Substitutions in a minibinder against a fungal cupin domain

The starting design is a 70-residue minibinder that rests two helices and a loop against a cupin type-1 domain-containing protein from Pezizomycotina. All structures and outcomes here are computed predictions, not measurements, and real binding may differ.

Target sequence: MRLTPLAQLRVSKHNIPACPSALESHFSQVGVVTPQWRYTMYQTSHFHSTSHEVLGISSGSAKLCFGHEDNPGKVVEQVSAGDVVVIPAGVAHRLLDDIEGGFQMVGCYPKGCSWDMCYGSEGEEDKVKGISKVHWFTKDSVYGDEGPVLDV

Starting binder sequence: QRRSDEQYDILNKMANKIEARLRRLHSRGLITSSQYRRYESQLFHIMAQQGGDFDVILDALEELWEELNQ

The predicted pose of the binder on its target:
């Protein structure tokens, strides 16, 4: 399993109402990412090789695993409605526990980016090589000219 | 504006039903881990499909559901 350094993973709280439509409106207004879906997180570790991912937690709380569960350097975080998670391209992620039930997120990707699904399987080597070419954020998805993604 | 809150709820309930079925098929040995990952990826692409109308996405979910219940 290939893993990207976790140094750019961000979990932070925000003051936007957590409901999905308010999150979608705010992300669209800032214009750094485009909201694309509302759903939970899959329980199979996966990553995206072509894009970073921004998750606005809209309902409930969950334990999430970043960097793949078999990696000694894995990060386990509890997140809840009102949190934003920034997942770098190449960082594996999965749901460990939907604590109350009903865990839900708004899923977003940088404007102009497409996404893929990778599992660290044989045949993904060219996709993995592409991770280093995914440019980091120049603006924060929630705050614009300031914010956690700019603290690299 | 593509979907209302009700439409998202319908899609998510259908997706949850599909995911539960995939887990059951896998736990019973009726599909391999490789097959499970392929179906899960298919479900993700349906749910995350850019530009899709509600009816198109729901039809795709129903088609996947039918396939899993053969």
């Amino acid at each position: 399993m290939r893993l990207t350094p976790l140094a750019q993973l961000r979990v932070s709280k925000h003051n936007i109402p957590a409901c999905p439509s308010a999150l979608e409106s705010h992300f669209s207004q800032v214009g750094v990412v485009t909201p694309q879906w509302r759903y939970t997180m899959y329980q199979t570790s996966h990553f995206h090789s072509t894009s970073h991912e921004v998750l606005g937690i809209s309902s409930g709380s969950a334990k999430l695993c970043f960097g793949h569960e078999d990696n000694p350097g894995k990060v386990v975080e509890q997140v809840s409605a009102g949190d934003v998670v920034v997942i770098p391209a190449g960082v594996a992620h999965r749901l460990l526990d939907d604590i109350e039930g009903g865990f839900q997120m708004v899923g977003c990707y940088p404007k102009g980016c497409s996404w893929d699904m990778c599992y660290g399987s044989e045949g993904e080597e060219d996709k993995v090589k592409g991770i280093s070419k995914v440019h980091w954020f120049t603006k924060d998805s929630v705050y614009g000219d300031e914010g956690p993604v700019l603290d690299v | 504006q593509r979907r209302s809150d009700e439409q998202y709820d319908i899609l998510n309930k259908m997706a949850n039903k599909i995911e539960a079925r995939l887990r059951r098929l896998h736990s019973r040995g009726l599909i391999t881990s490789s097959q499970y990952r392929r179906y899960e990826s298919q479900l993700f692409h349906i749910m995350a499909q850019q530009g899709g109308d509600f009816d198109v996405i729901l039809d795709a979910l129903e088609e996947l559901w039918e396939e899993l219940n053969q």

Target residues are labelled as such throughout; all others belong to the binder. On helix 1, D5, Y8 and N12 engage target R38, while N12, A15 and N16 meet target Y39 and R23 reaches target Q43. Helix 2 covers the loops around target Y42 and W115, with F44 in a largely aromatic patch. Loop residue Q50 contacts target Q36. Each step alters the best design so far, called the parent sequence.

Step 1 makes E40M on helix 2, where the glutamate lies against target Y42 and hydrogen-bonds to target T44. Variant and parent are predicted to bind about equally, and the parent stays. Methionine keeps the ring contact without the hydrogen bond, suggesting that this bond contributes little.

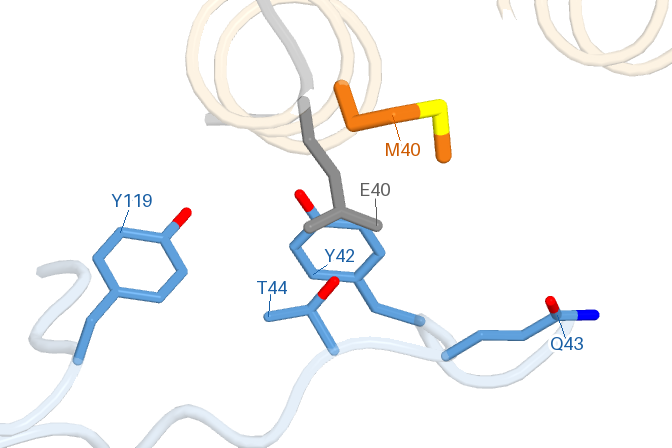
E40M beside target Y42 and T44, with the old side chain gray, the new one orange and target residues blue. Only one of the repeated predictions is pictured each time, with dashes for its possible hydrogen bonds; only those that persist from model to model count as bonds in the text.

Step 2 combines N16S+F44R+Q50W. N16 and Q50 hydrogen-bond to target Y39 and Q36 respectively, and F44 sits among target W37, Y42, H48, W115 and M117. In the prediction, the combination appears to compromise binding. No reliable binding geometry emerges. A charge in the aromatic patch is a plausible cause, but the substitutions are not separated.

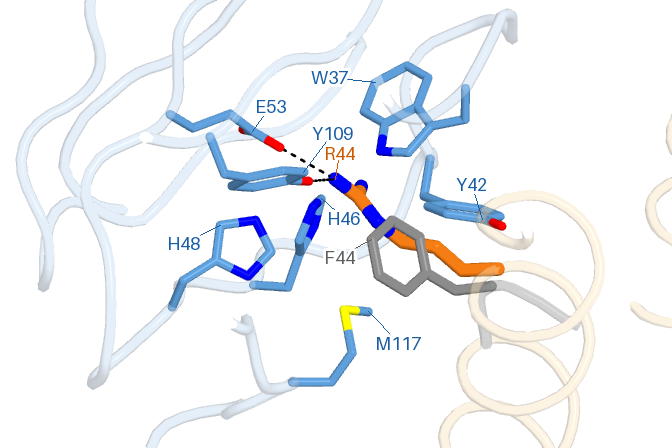
F44R with target W37, Y42, H48 and M117.

Step 3 tries E40D, shortening the acid that contacts target Y42 and T44. Introduced into the parent sequence, it produces no net change in expected binding and is not kept. Aspartate still touches target Y42, and F44 gains contact with target Y39. The hydrogen bond to target T44 again seems dispensable.

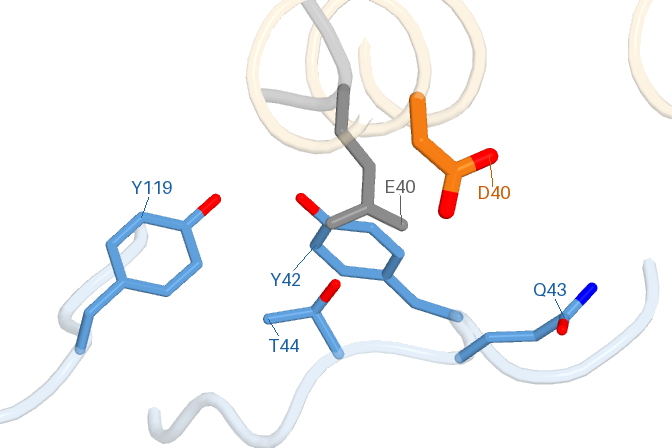
E40D with target Y42 and T44.

Step 4 makes Y8V on helix 1, replacing a ring that rests against target R38. With it, the design is predicted to rank below the parent as a binder. Its placement on the target becomes uncertain. Valine probably lacks the reach and flat face that let tyrosine cover an arginine.

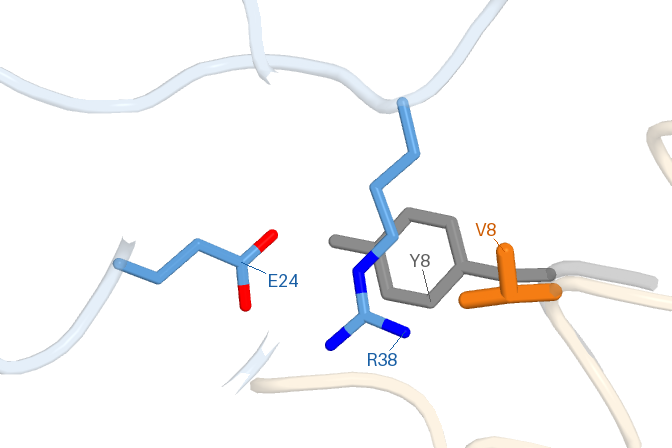
Y8V with target E24 and R38.

Step 5 introduces A15Y, where the alanine sits against target Y39 and makes a backbone hydrogen bond to it. The computed outcome is a binder likely looser than the parent. The complex has no dependable arrangement, perhaps because a bulky ring prevents helix 1 from approaching target Y39 closely.

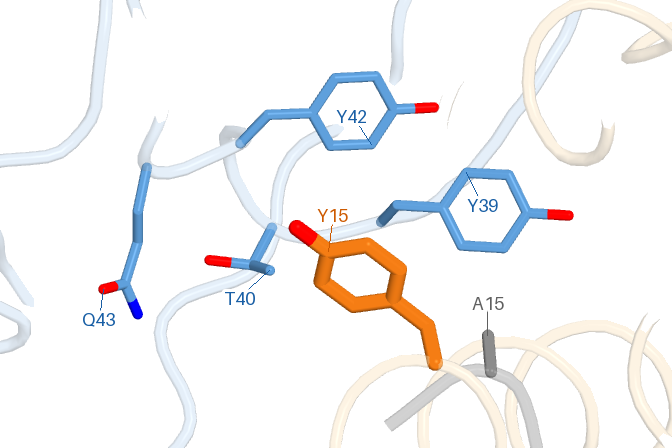
A15Y with target Y39, T40 and Y42.

Step 6 makes R23K, replacing an arginine that touches and hydrogen-bonds to target Q43. The variant is modelled to bind much as the parent does, and R23 stays. Lysine only grazes target Q43, so this polar contact appears to carry little weight.

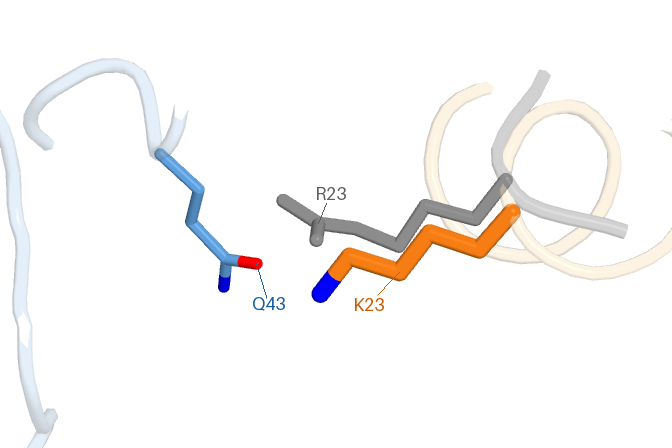
R23K with target Q43.

Step 7 tests Q50K in the loop, where glutamine lies against target Q36 and hydrogen-bonds to it. The substitution appears neutral for predicted binding and is not adopted. Lysine loses the bond but keeps the contact, which suggests that a long side chain suffices in this parent.

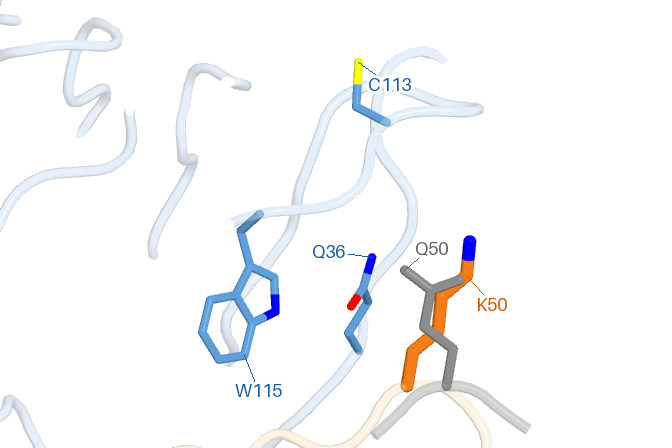
Q50K with target Q36 and W115.

Step 8 makes Y8R at the tyrosine covering target R38. In the parent sequence, it produces a loss in modelled binding. The binder cannot be placed with confidence. Repulsion between arginines may contribute, although loss of the aromatic ring would explain both this result and Y8V.

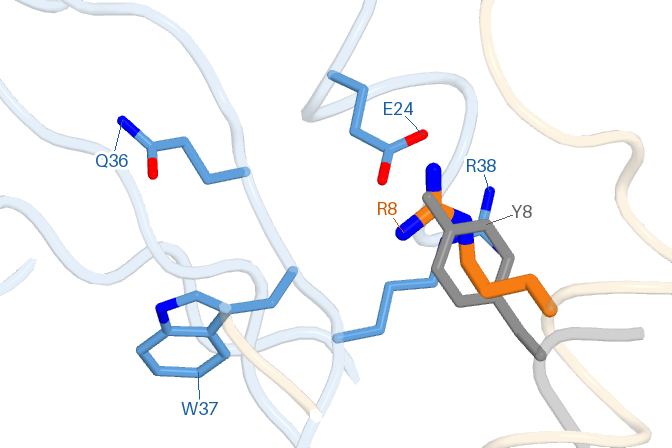
Y8R with target W37 and R38.

Step 9 introduces A48G on helix 2, removing a methyl group that contacts target W37 and W115. The design is expected to rank above the parent as a binder, and A48G is carried forward. Glycine scarcely reaches either tryptophan. S41 now touches target Y42, and F44 trades target W115 and M117 for target Y39 and T40. The smaller residue probably lets helix 2 settle differently, outweighing glycine's usual cost to a helix.

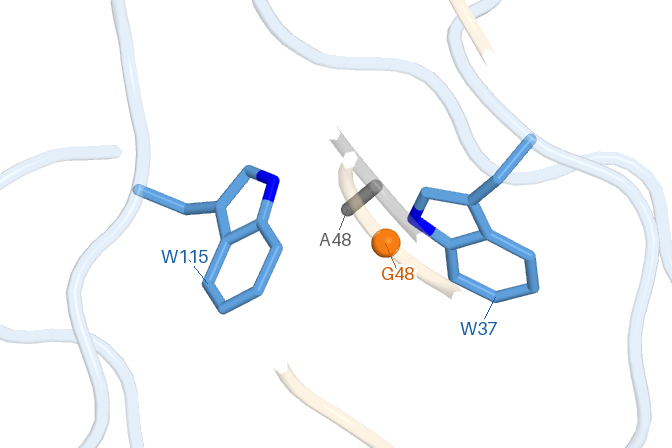
A48G with target W37 and W115.

Step 10 makes N16V, at an asparagine that now only brushes target Y39. The variant is predicted to bind more weakly than the parent. Valine's contact is equally faint, but R37 and S41 lose backbone hydrogen bonds to target Y42 while F44 gains one. The local contacts do not explain the result; a shift of helix 2 may.

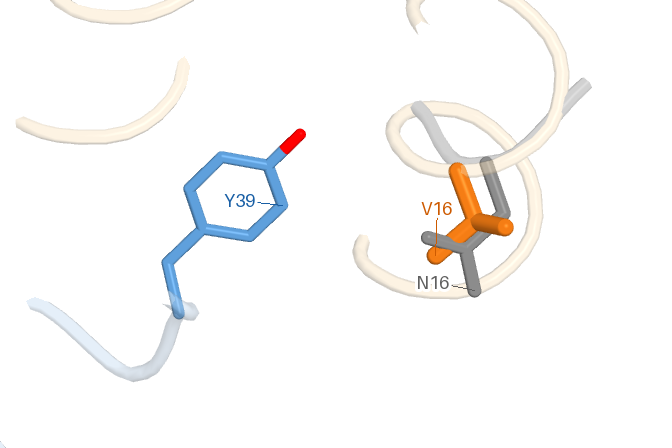
N16V with target Y39.

Step 11 tries R23H, where the arginine is now in marginal contact with target Q43. Computationally, the substitution appears neutral, and the parent stands. Histidine is just as marginal, and S41 loses its packing against target Y42. As with lysine, position 23 looks tolerant.

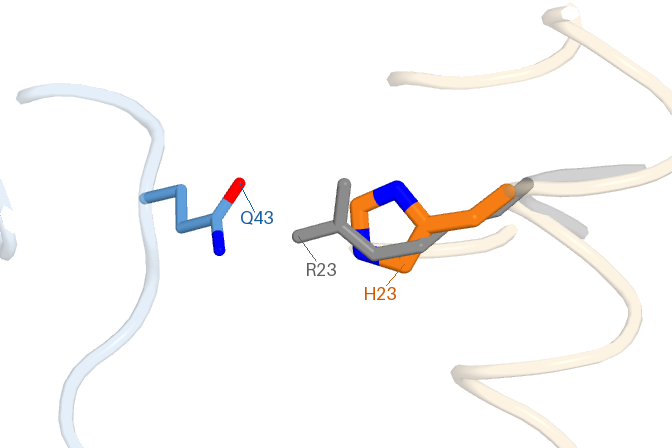
R23H with target Q43.

Step 12 combines E40M+F44Y+H45F on helix 2. E40 touches target Y42, F44 lies along target Y39, T40, M41 and Y42, and H45 meets target W115. Together the substitutions produce a predicted gain in binding, and all three enter the parent. Each keeps its partners, while E19 gains a hydrogen bond to target Y39 and S41 gains one to target Y42. Less polar side chains at 40 and 45 may suit the target's rings, but no single substitution can be credited.

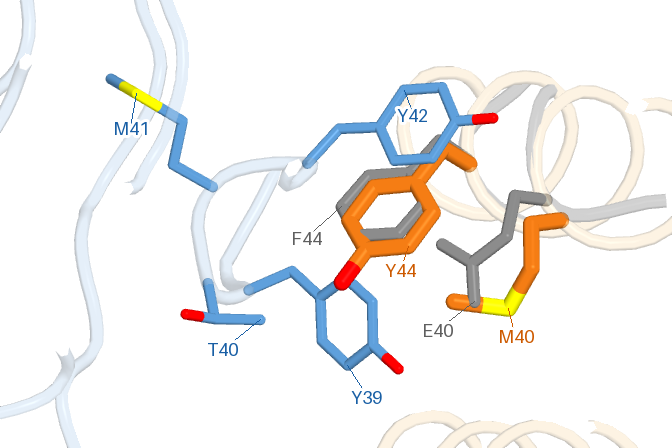
F44Y and E40M with target Y39, T40, M41 and Y42.

Step 13 makes N16V+M40R+Y44P. N16 skims target Y39, M40 rests on target Y42, and Y44 spans target Y39 through Y42. The design is predicted to rank far below the parent as a binder. No trustworthy complex is found. Proline both removes the ring and tends to break helices, making it the likeliest cause, though it is not tested alone and N16V was already unfavorable.

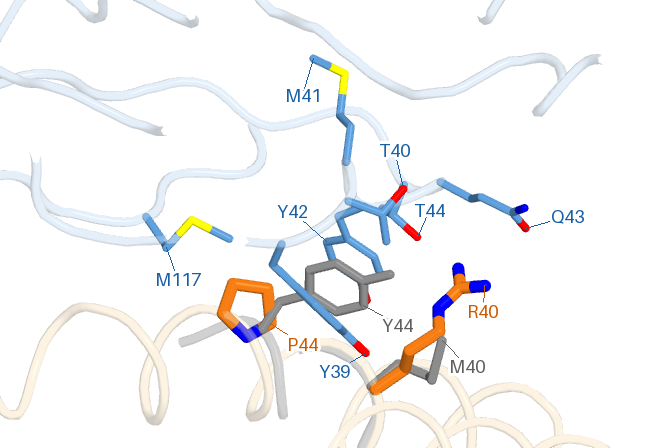
Y44P and M40R, with the variant laid onto the earlier design's pose, beside target Y39 through T44.

Step 14 introduces N12Q, lengthening an amide that hydrogen-bonds to target Q104 and the backbone of target R38. The modelled result is a binder likely looser than the parent. Glutamine retains only the backbone bond, so the extra methylene probably misaligns the amide.

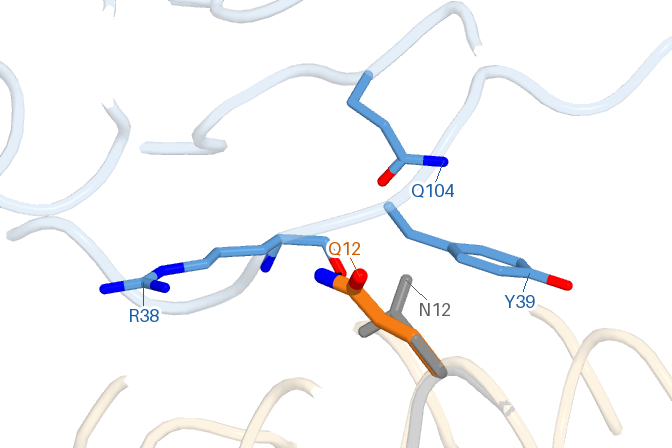
N12Q with target R38, Y39 and Q104.

Step 15 combines D5A+N16A+G51H. D5 forms a salt bridge with target R38, N16 lightly touches target Y39, and loop residue G51 hydrogen-bonds to target Q36, backbone to backbone. The variant is expected to bind far more weakly than the parent. The salt bridge and loop bond disappear, A16 remains marginal, and R37 and S41 lose their hydrogen bonds to target Y42. Releasing two anchors at once may explain the size of the loss.

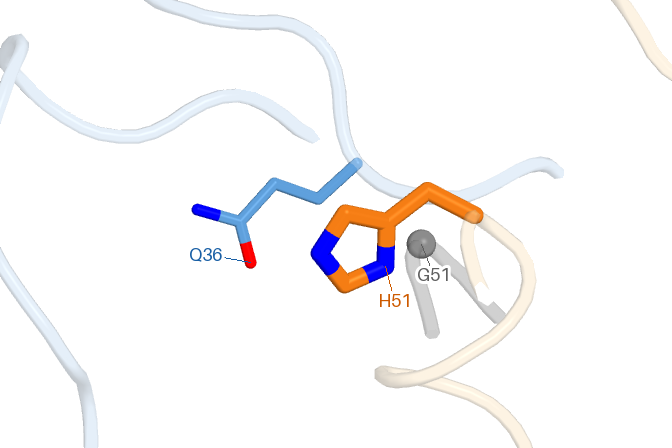
G51H with target Q36.

Step 16 tests D5E+N12Q+M40D. D5 pairs with target R38, N12 bonds to target R38 and Q104, and M40 contacts target Y42. The set appears to compromise predicted binding. E5 keeps the salt bridge but nears the like charge of target E24, Q12 merely touches target Y39, and D40 stays against target Y42. Hydrogen bonds from E19 and S41 are also lost. N12Q, unfavorable alone, may account for part of the effect.

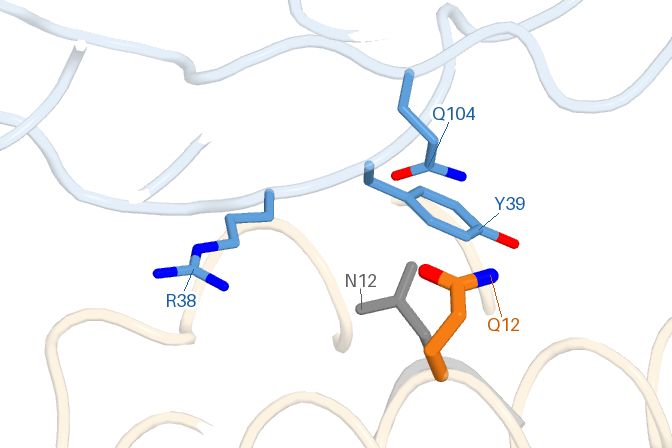
N12Q, one of this step's substitutions, with target R38, Y39 and Q104.

Step 17 makes Q50N. In this parent, the glutamine lies against target W37 and hydrogen-bonds to the backbone of target R38. Shortening it produces a large loss in computed binding. Asparagine contacts target Q36 instead. G48 gains a backbone hydrogen bond to target W115, but N12 loses its bond to target R38, and R37 and S41 lose backbone bonds to target Y42. Reach seems important here, consistent with the earlier tolerance of lysine.

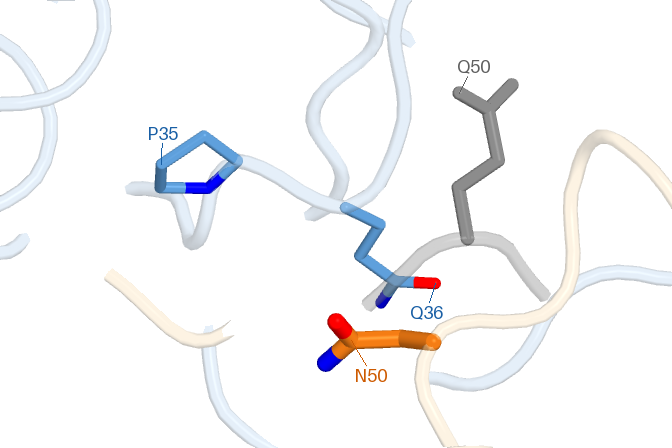
Q50N, with the old binder laid onto the new pose, beside target P35 and Q36.

Step 18 introduces S41D on helix 2, where serine touches target Y42 and hydrogen-bonds to target Y42 and Y119. The design is predicted to rank above the parent as a binder, and S41D is carried forward. Aspartate keeps the bonds to target Y42 and rests against target Y119. N16 regains a hydrogen bond to target Y39, and R37 exchanges its bond to target Y42 for contact with target T44. A carboxylate is a good acceptor for a tyrosine hydroxyl, which may underlie the gain.

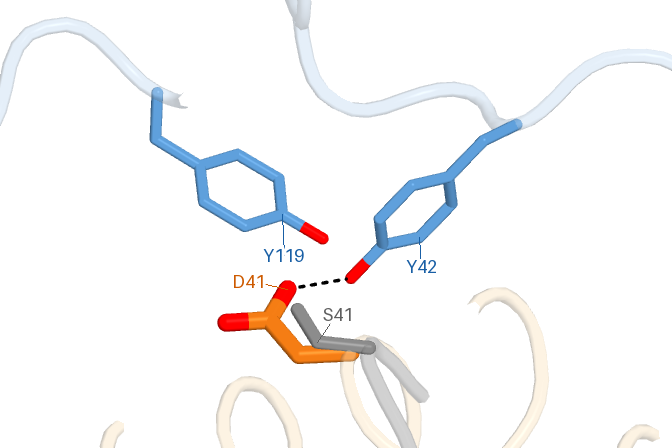
S41D with target Y42 and Y119.

Step 19 makes D5E alone, lengthening the acid paired with target R38. The predicted outcome is a binder far looser than the parent. The salt bridge survives, but Y8 loses contact with target W37 and N16 loses its bond to target Y39. The longer side chain probably preserves the charge pair by displacing helix 1.

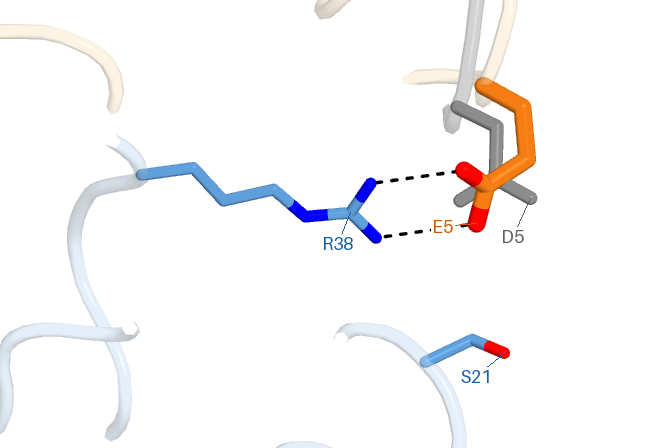
D5E with target S21 and R38.

The best design overall carries E40M+S41D+F44Y+H45F+A48G. It is predicted to bind far better than the starting design, and its interface is modelled with confidence.

Final binder sequence: QRRSDEQYDILNKMANKIEARLRRLHSRGLITSSQYRRYMDQLYFIMGQQGGDFDVILDALEELWEELNQ

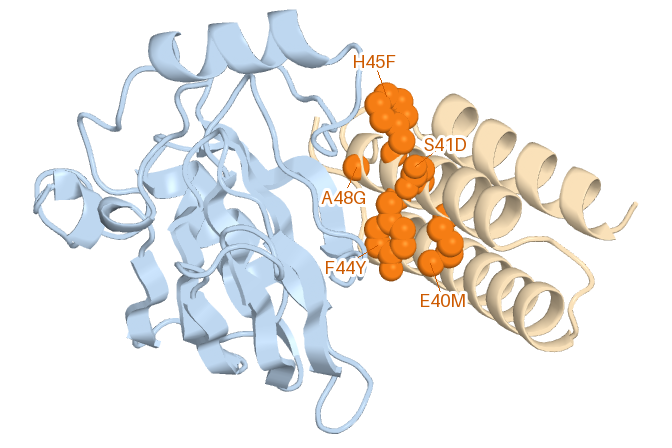
The whole final complex, with the target pale blue, the binder pale orange and side chains that differ from the start as orange spheres.

The predictions favor a binder that fits closely along the strand from target Q36 to Y39. Around target R38, they prefer aspartate at binder position 5, an aromatic ring at 8, asparagine at 12 and the reach of glutamine at 50, with G51 pairing backbones with target Q36. Beside target Y39, they prefer a small residue at 15 and asparagine at 16. On helix 2, they favor aspartate at 41 against target Y42 and Y119, glycine at 48, and, as a group, methionine at 40 with aromatic rings at 44 and 45. Positions 23 and 40 tolerate the single substitutions tried.

The same predictions argue against bulk at 15, removing the ring at 8 and, on the evidence of combined substitutions only, arginine or proline at 44. They also disfavor seemingly conservative changes of length at 5, 12 and 50, where one methylene is enough to weaken modelled binding.